Designing a nanobody against a Lactococcus DUF2513 protein

The target is a DUF2513 domain-containing protein from Lactococcus.

Target sequence: MELTHNCALDIMLYLETNLKLNGNIDSVKLVKALNRYSETYVLYNISQLLNSGYISALALETLASTAYIITDITPAGHAYINDH

Starting nanobody, numbered sequentially rather than by an antibody scheme: EVQLLESGGGEVQPGGSLRLSCAASGFTFSSYGMSWYRQAPGKQREWVSTILSDGTTLYAESVKGRFTISRDNAKNTLYLQMSSLRAEDTAVYYCAKAESIWIIPNYIRITIDYWGQGTLVTVKP

The predicted pose of the binder on its target:
Amino acid sequence: MELTHNCALDIMLYLETNLKLNGNIDSVKLVKALNRYSETYVLYNISQLLNSGYISALALETLASTAYIITDITPAGHAYINDH
Amino acid sequence: EVQLLESGGGEVQPGGSLRLSCAASGFTFSSYGMSWYRQAPGKQREWVSTILSDGTTLYAESVKGRFTISRDNAKNTLYLQMSSLRAEDTAVYYCAKAESIWIIPNYIRITIDYWGQGTLVTVKP
Repeated sequence: MELTHNCALDIMLYLETNLKLNGNIDSVKLVKALNRYSETYVLYNISQLLNSGYISALALETLASTAYIITDITPAGHAYINDH
Repeated sequence: EVQLLESGGGEVQPGGSLRLSCAASGFTFSSYGMSWYRQAPGKQREWVSTILSDGTTLYAESVKGRFTISRDNAKNTLYLQMSSLRAEDTAVYYCAKAESIWIIPNYIRITIDYWGQGTLVTVKP
């Protein structure tokens, strides 16, 4: 019900610090770095950030799992970070 | 039946090069995206690179600039050219077929449905 406000921001701040020009960050690295949250919860928040237009990513899905390869923070995503 | 058969693995010294191949059959190769994954002992399978049906390439940060993915649609073969190899590149490398690609603004979804058996790459310390 309440959108995952703290986890989403933690993801965005990690990306702001660690995502390099023309680089990417995979969700495995994010899950490991944000280990105070469950893997499922981090992946859910990544999907919400994508749907909100705050990040750009490639989603790699198998029957068992989804991995995200995050390539950019969008202008809307940067504004989100600045407002928090 | 979809089959993906990797080859080209072996032992190499640091800084060396290898080219991996994946022979594909059982589907219209040119219509699907293809990926390489790897799995080091005791670790989870890790995405390495993807090439889309239109030729667009994507790379994990850890291999960008050192690895090149390519495909030969006439030969139904996916390639991974690995250069400047390091000890941390030691892993079993897997070919993977994408089932579908969904593209919307800021988002590309690739669903993997088939995996090869893997080929071992060992980079001596």

All structures here are modelled, so every effect on binding is a prediction rather than a measurement.

Step 1. What does Tyr107Arg do in CDR3, the binder's third hypervariable loop?

Result: It is disfavored by the calculation. An aromatic ring gives way to a flexible, positively charged side chain. Neither design settles reliably on the target, so contacts cannot explain the loss.

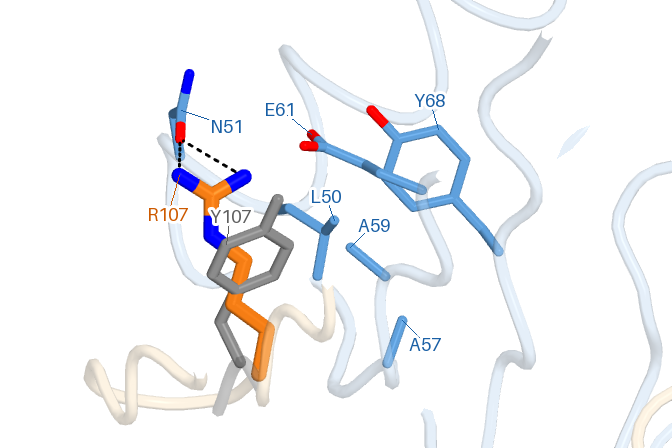
Tyr107Arg, with the old side chain in gray, the new one in orange, and target residues including Leu50, Ala57 and Ala59 in blue. In every panel, a dashed line is a polar contact in that particular model; the text goes by what most predictions agree on, which may be fewer bonds.

Step 2. How does Ile112Arg fare, further along CDR3?

Result: The calculation disfavors it. A compact hydrophobic side chain becomes long and charged, with no trustworthy pose to show what either touches.

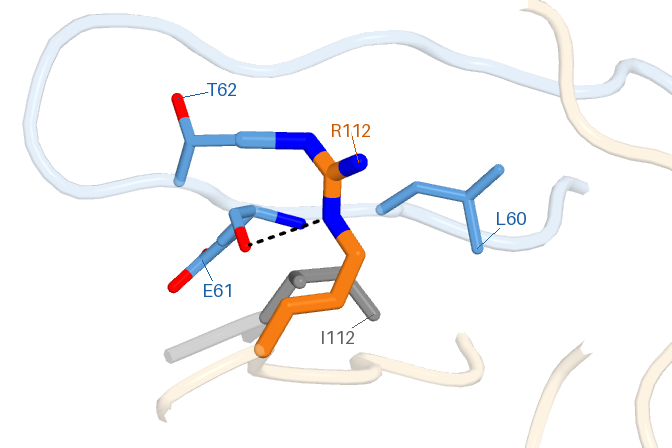
Ile112Arg beside target Leu60, Glu61 and Thr62.

Step 3. What happens when Ile110Pro constrains the same loop?

Result: This replacement is disfavored. Proline restricts the backbone and removes a hydrogen-bond donor. Either could matter, but the binder's placement is too uncertain to tell.

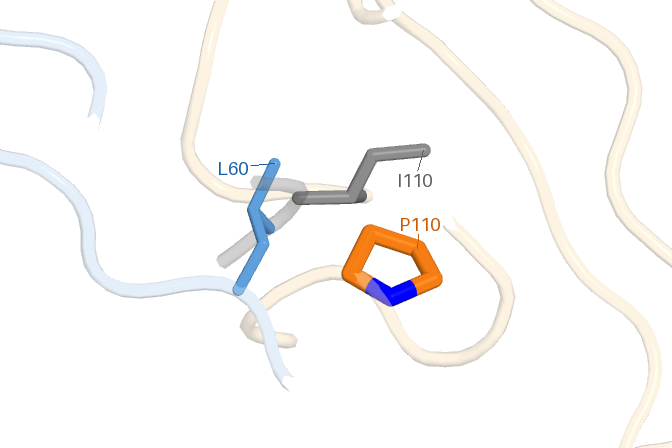
Ile110Pro near target Leu60, with the old binder laid onto the new pose.

Step 4. What comes of reversing a CDR3 charge with Arg109Asp?

Result: The reversal is disfavored. Arginine's positive charge or its reach may be useful here, though neither model offers dependable contacts.

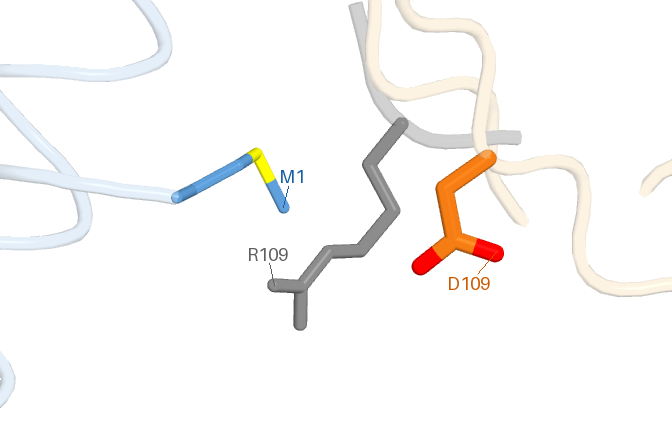
Arg109Asp near target Met1, with the old binder superimposed on the new pose.

Step 5. How does Ile112His compare with the running best?

Result: The calculation rates them about equally, and isoleucine stays. Both poses are uncertain, but a polar, mostly uncharged ring seems tolerated where arginine is not.

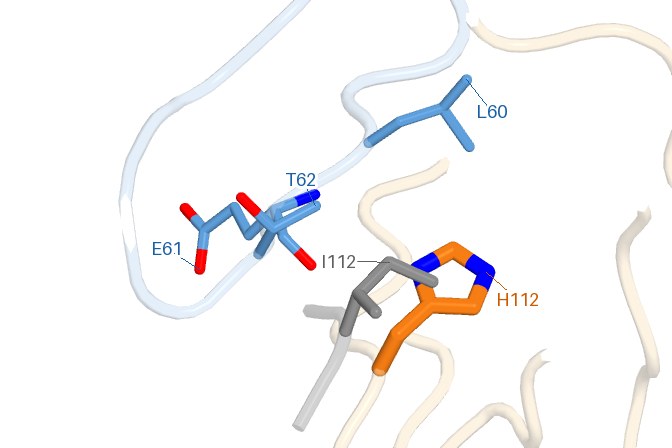
Ile112His beside target Leu60, Glu61 and Thr62.

Step 6. What is the effect of a negative charge from Tyr107Asp?

Result: It is disfavored, again without a settled pose. Charges of both signs lose to tyrosine, suggesting that binder position 107 prefers something more hydrophobic.

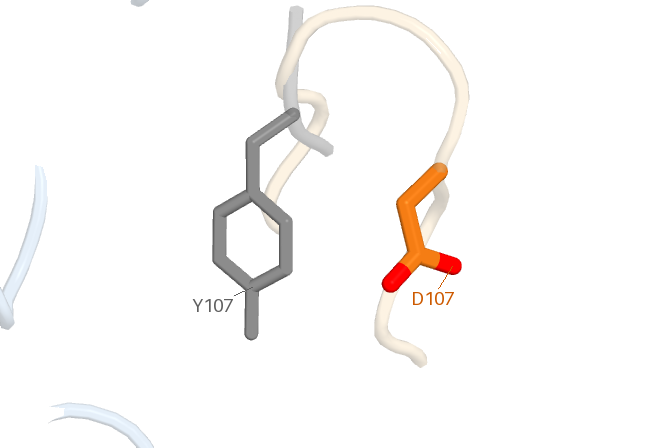
Tyr107Asp, with the old binder laid onto the new pose and no target residue close enough to draw.

Step 7. What does Thr50Tyr do in the binder's CDR2?

Result: The prediction hardly moves, so threonine remains. Tyrosine keeps a hydroxyl and adds a large ring, but the binder still has no well-defined place on the target.

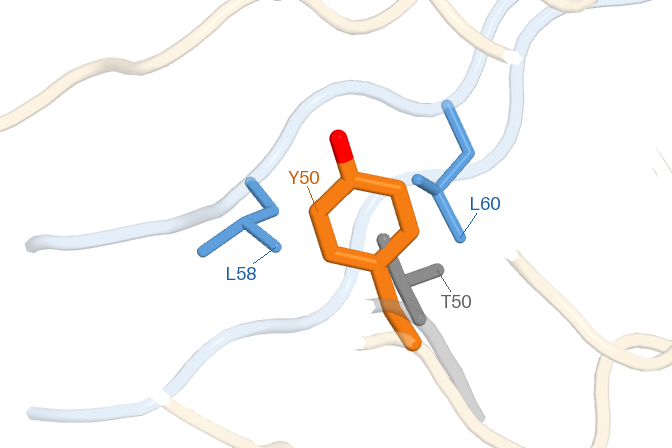
Thr50Tyr with target Leu58 and Leu60.

Step 8. Back in CDR3, how does Ile112Lys fare?

Result: Lysine is disfavored by the calculation. No reliable contacts account for this, although it echoes the outcome for arginine, the other long, positive side chain.

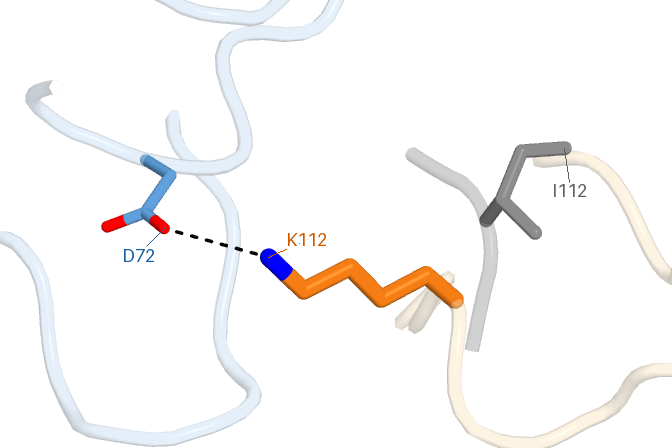
Ile112Lys near target Asp72, with the old binder overlaid on the new pose.

Step 9. What follows from enlarging a hydrophobic CDR3 residue with Ile108Trp?

Result: The outcome is essentially unchanged, and the replacement is not kept. The extra bulk appears tolerable, but the pose remains unresolved.

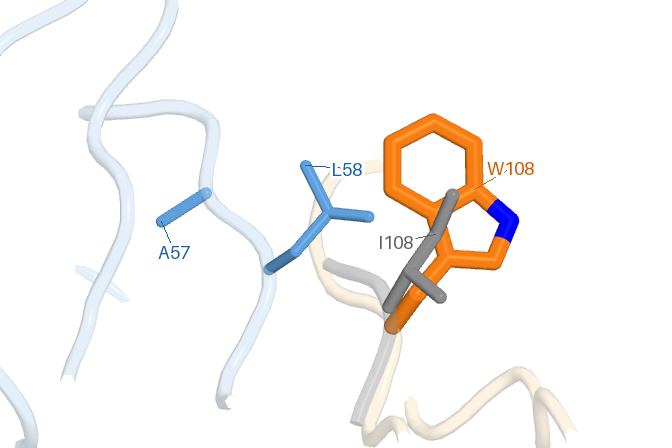
Ile108Trp beside target Ala57 and Leu58.

Step 10. How does the calculation treat Ile112Asp?

Result: It disfavors the replacement. Contacts remain uncertain, but since aspartate, lysine and arginine all lose here, the likely problem is a full charge of either sign.

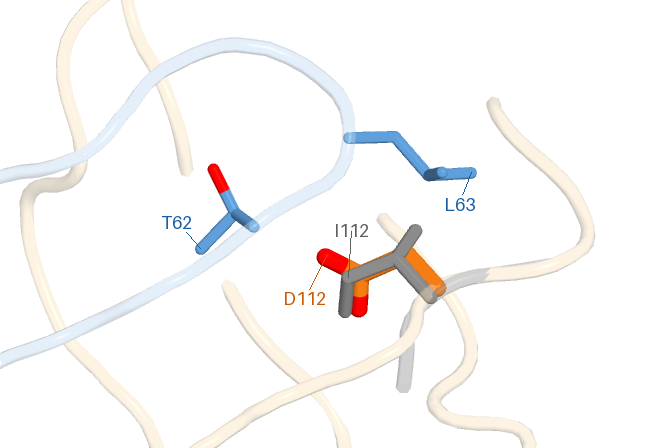
Ile112Asp near target Thr62 and Leu63, with the old binder laid onto the new pose.

Step 11. What about the same exchange two residues earlier, Ile110Asp?

Result: This is disfavored too. Unlike proline, aspartate keeps the backbone donor, so isoleucine's hydrophobic side chain may itself matter. There is no firm pose to confirm it.

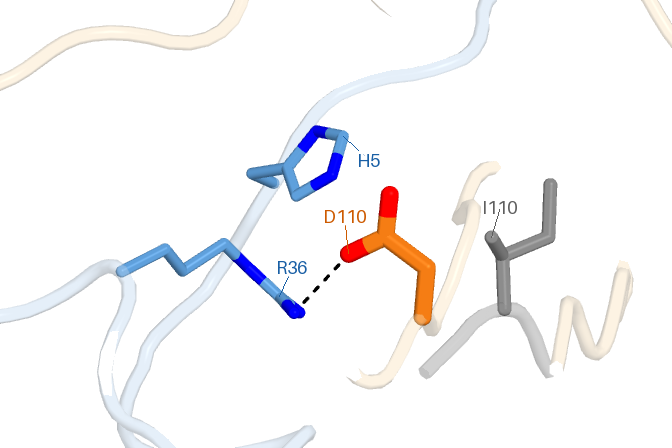
Ile110Asp near target His5 and Arg36, with the old binder superimposed on the new pose.

Step 12. What does a longer acidic side chain, Ile110Glu, do there?

Result: Glutamate is also disfavored. Its extra methylene brings no dependable placement, and the starting design is still the running best.

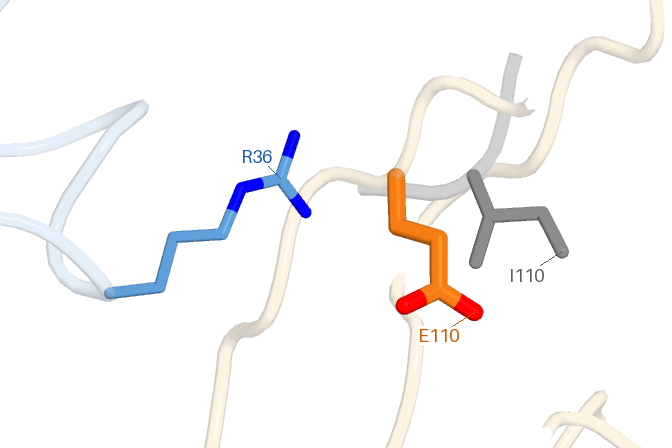
Ile110Glu near target Arg36, with the old binder overlaid on the new pose.

Step 13. How does Trp102Arg fare, earlier in CDR3?

Result: It is favored by the calculation and becomes the running best. The tryptophan design has no reliable pose, and Arg102 makes no persistent contact with the target, so contacts do not explain the gain. Removing the bulky ring may alter how the loop sits.

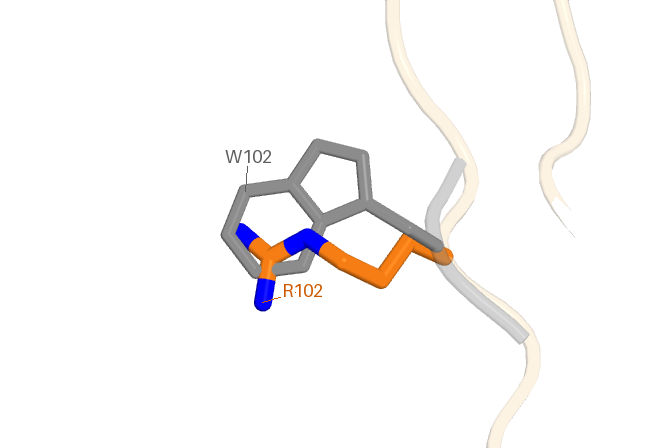
Trp102Arg, with no target residue close enough to draw.

Step 14. With Arg102 in place, what does Tyr107Leu do?

Result: The calculation strongly favors it, and it is carried forward. In the Arg102 design, binder Tyr107 rests against Leu50 on a target helix and Ala57 and Ala59 on a target strand. Leucine keeps the contacts with Leu50 and Ala59.

Hydrogen bonds shift as well. Binder Asn106 gives up bonds to the backbone of target Leu50 and Ile55 and gains one to target Ser56, while the backbone of binder Glu61 bonds to target Asn24. A smaller, wholly nonpolar side chain plausibly fits this leucine and alanine patch better and lets its neighbors resettle. That reading also fits the earlier losses with arginine and aspartate.

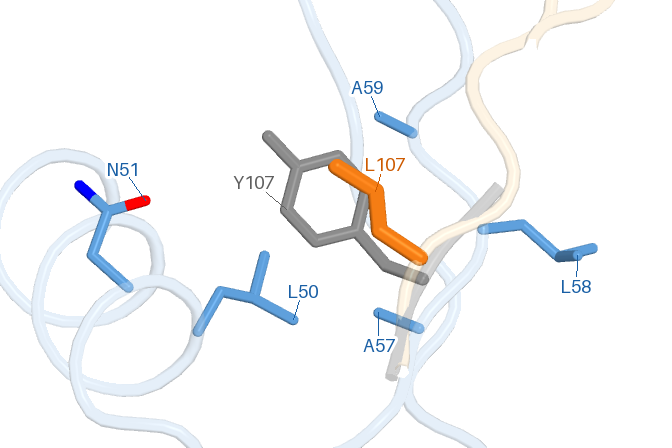
Tyr107Leu among target Leu50, Asn51, Ala57, Leu58 and Ala59.

Step 15. What happens with Leu58Phe in the binder's CDR2?

Result: It is favored and joins the running best. Both the old leucine and the new phenylalanine lie against the target's own Leu58, and the broader ring may cover that hydrophobic side chain more fully. The gain comes despite the loss of the bond from binder Glu61's backbone to target Asn24.

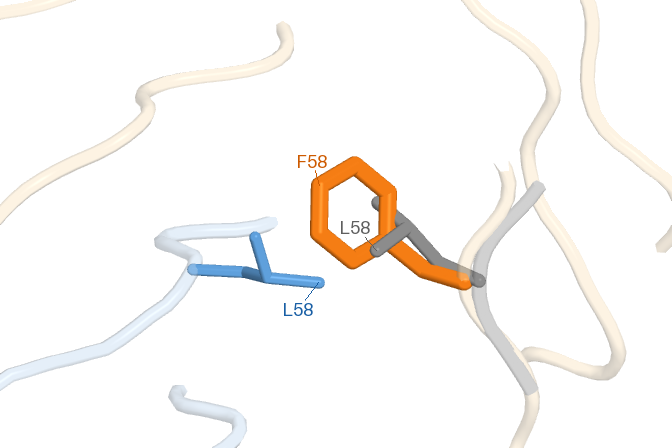
Binder replacement Leu58Phe beside target Leu58.

Step 16. What is the effect of removing a CDR3 charge with Arg102Leu?

Result: The calculation is about neutral, so arginine stays. Neither side chain touches the target consistently, although binder Tyr37 gains a contact with target Thr62. Because leucine does about as well as arginine, the earlier gain here probably owes more to losing tryptophan than to adding a charge.

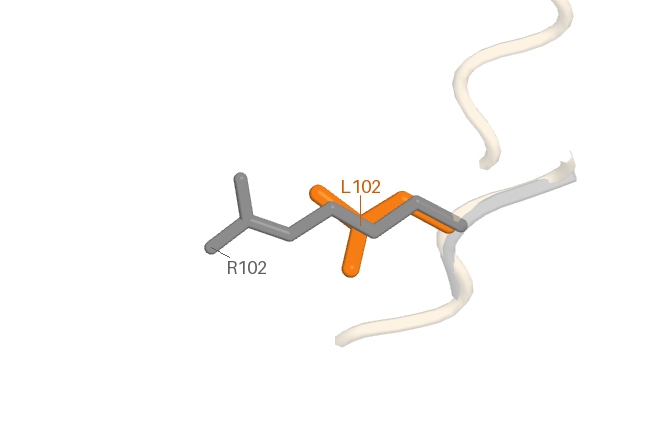
Arg102Leu, with no target residue near enough to show.

The best design overall carries Leu58Phe + Trp102Arg + Tyr107Leu. The calculation strongly favors it over the start and predicts its interface with confidence.

Final sequence: EVQLLESGGGEVQPGGSLRLSCAASGFTFSSYGMSWYRQAPGKQREWVSTILSDGTTFYAESVKGRFTISRDNAKNTLYLQMSSLRAEDTAVYYCAKAESIRIIPNLIRITIDYWGQGTLVTVKP

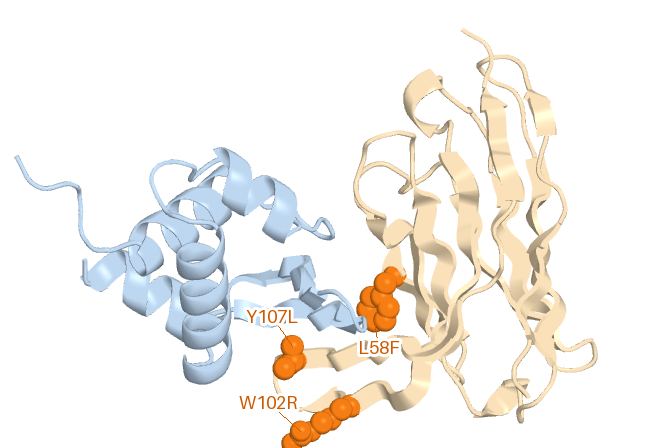
The final complex, with the target pale blue, the binder pale orange, and the side chains from Leu58Phe + Trp102Arg + Tyr107Leu as orange spheres.

Against this target, the predictions favor a CDR3 that pairs, backbone to backbone, with the target strand from Ala57 to Glu61. Binder Asn106, Ile108, Ile110 and Ile112 make those hydrogen bonds, and the three isoleucines lie against target Leu58, Leu60 and Thr62, respectively. Uncharged, largely hydrophobic side chains suit those three sites. Between the paired residues, the model has binder Leu107 against target Leu50, and a positive Arg109 forming a salt bridge with target Glu61. Polar Asn106 and Thr111 on the binder add hydrogen bonds to target Ser56 and Glu61, respectively.

Outside CDR3, the predictions favor phenylalanine at binder position 58, over target Leu58. Other modelled contacts are untested by replacement: binder Trp47 covers target Leu58, Leu60 and Ile69, binder Trp115 meets target Thr62, and binder Tyr59, Glu61 and Lys64 hydrogen-bond to the target loop from Asn22 to Asn24.

The binder choices to avoid, judged in a starting design whose pose is uncertain, are charges at 107 or 112, acids or proline at 110, aspartate at 109 and tryptophan at 102. The final model suggests reasons for most of these: charges suit the hydrophobic contacts poorly, proline would interrupt the backbone pairing, and aspartate at 109 would trade a salt bridge for repulsion.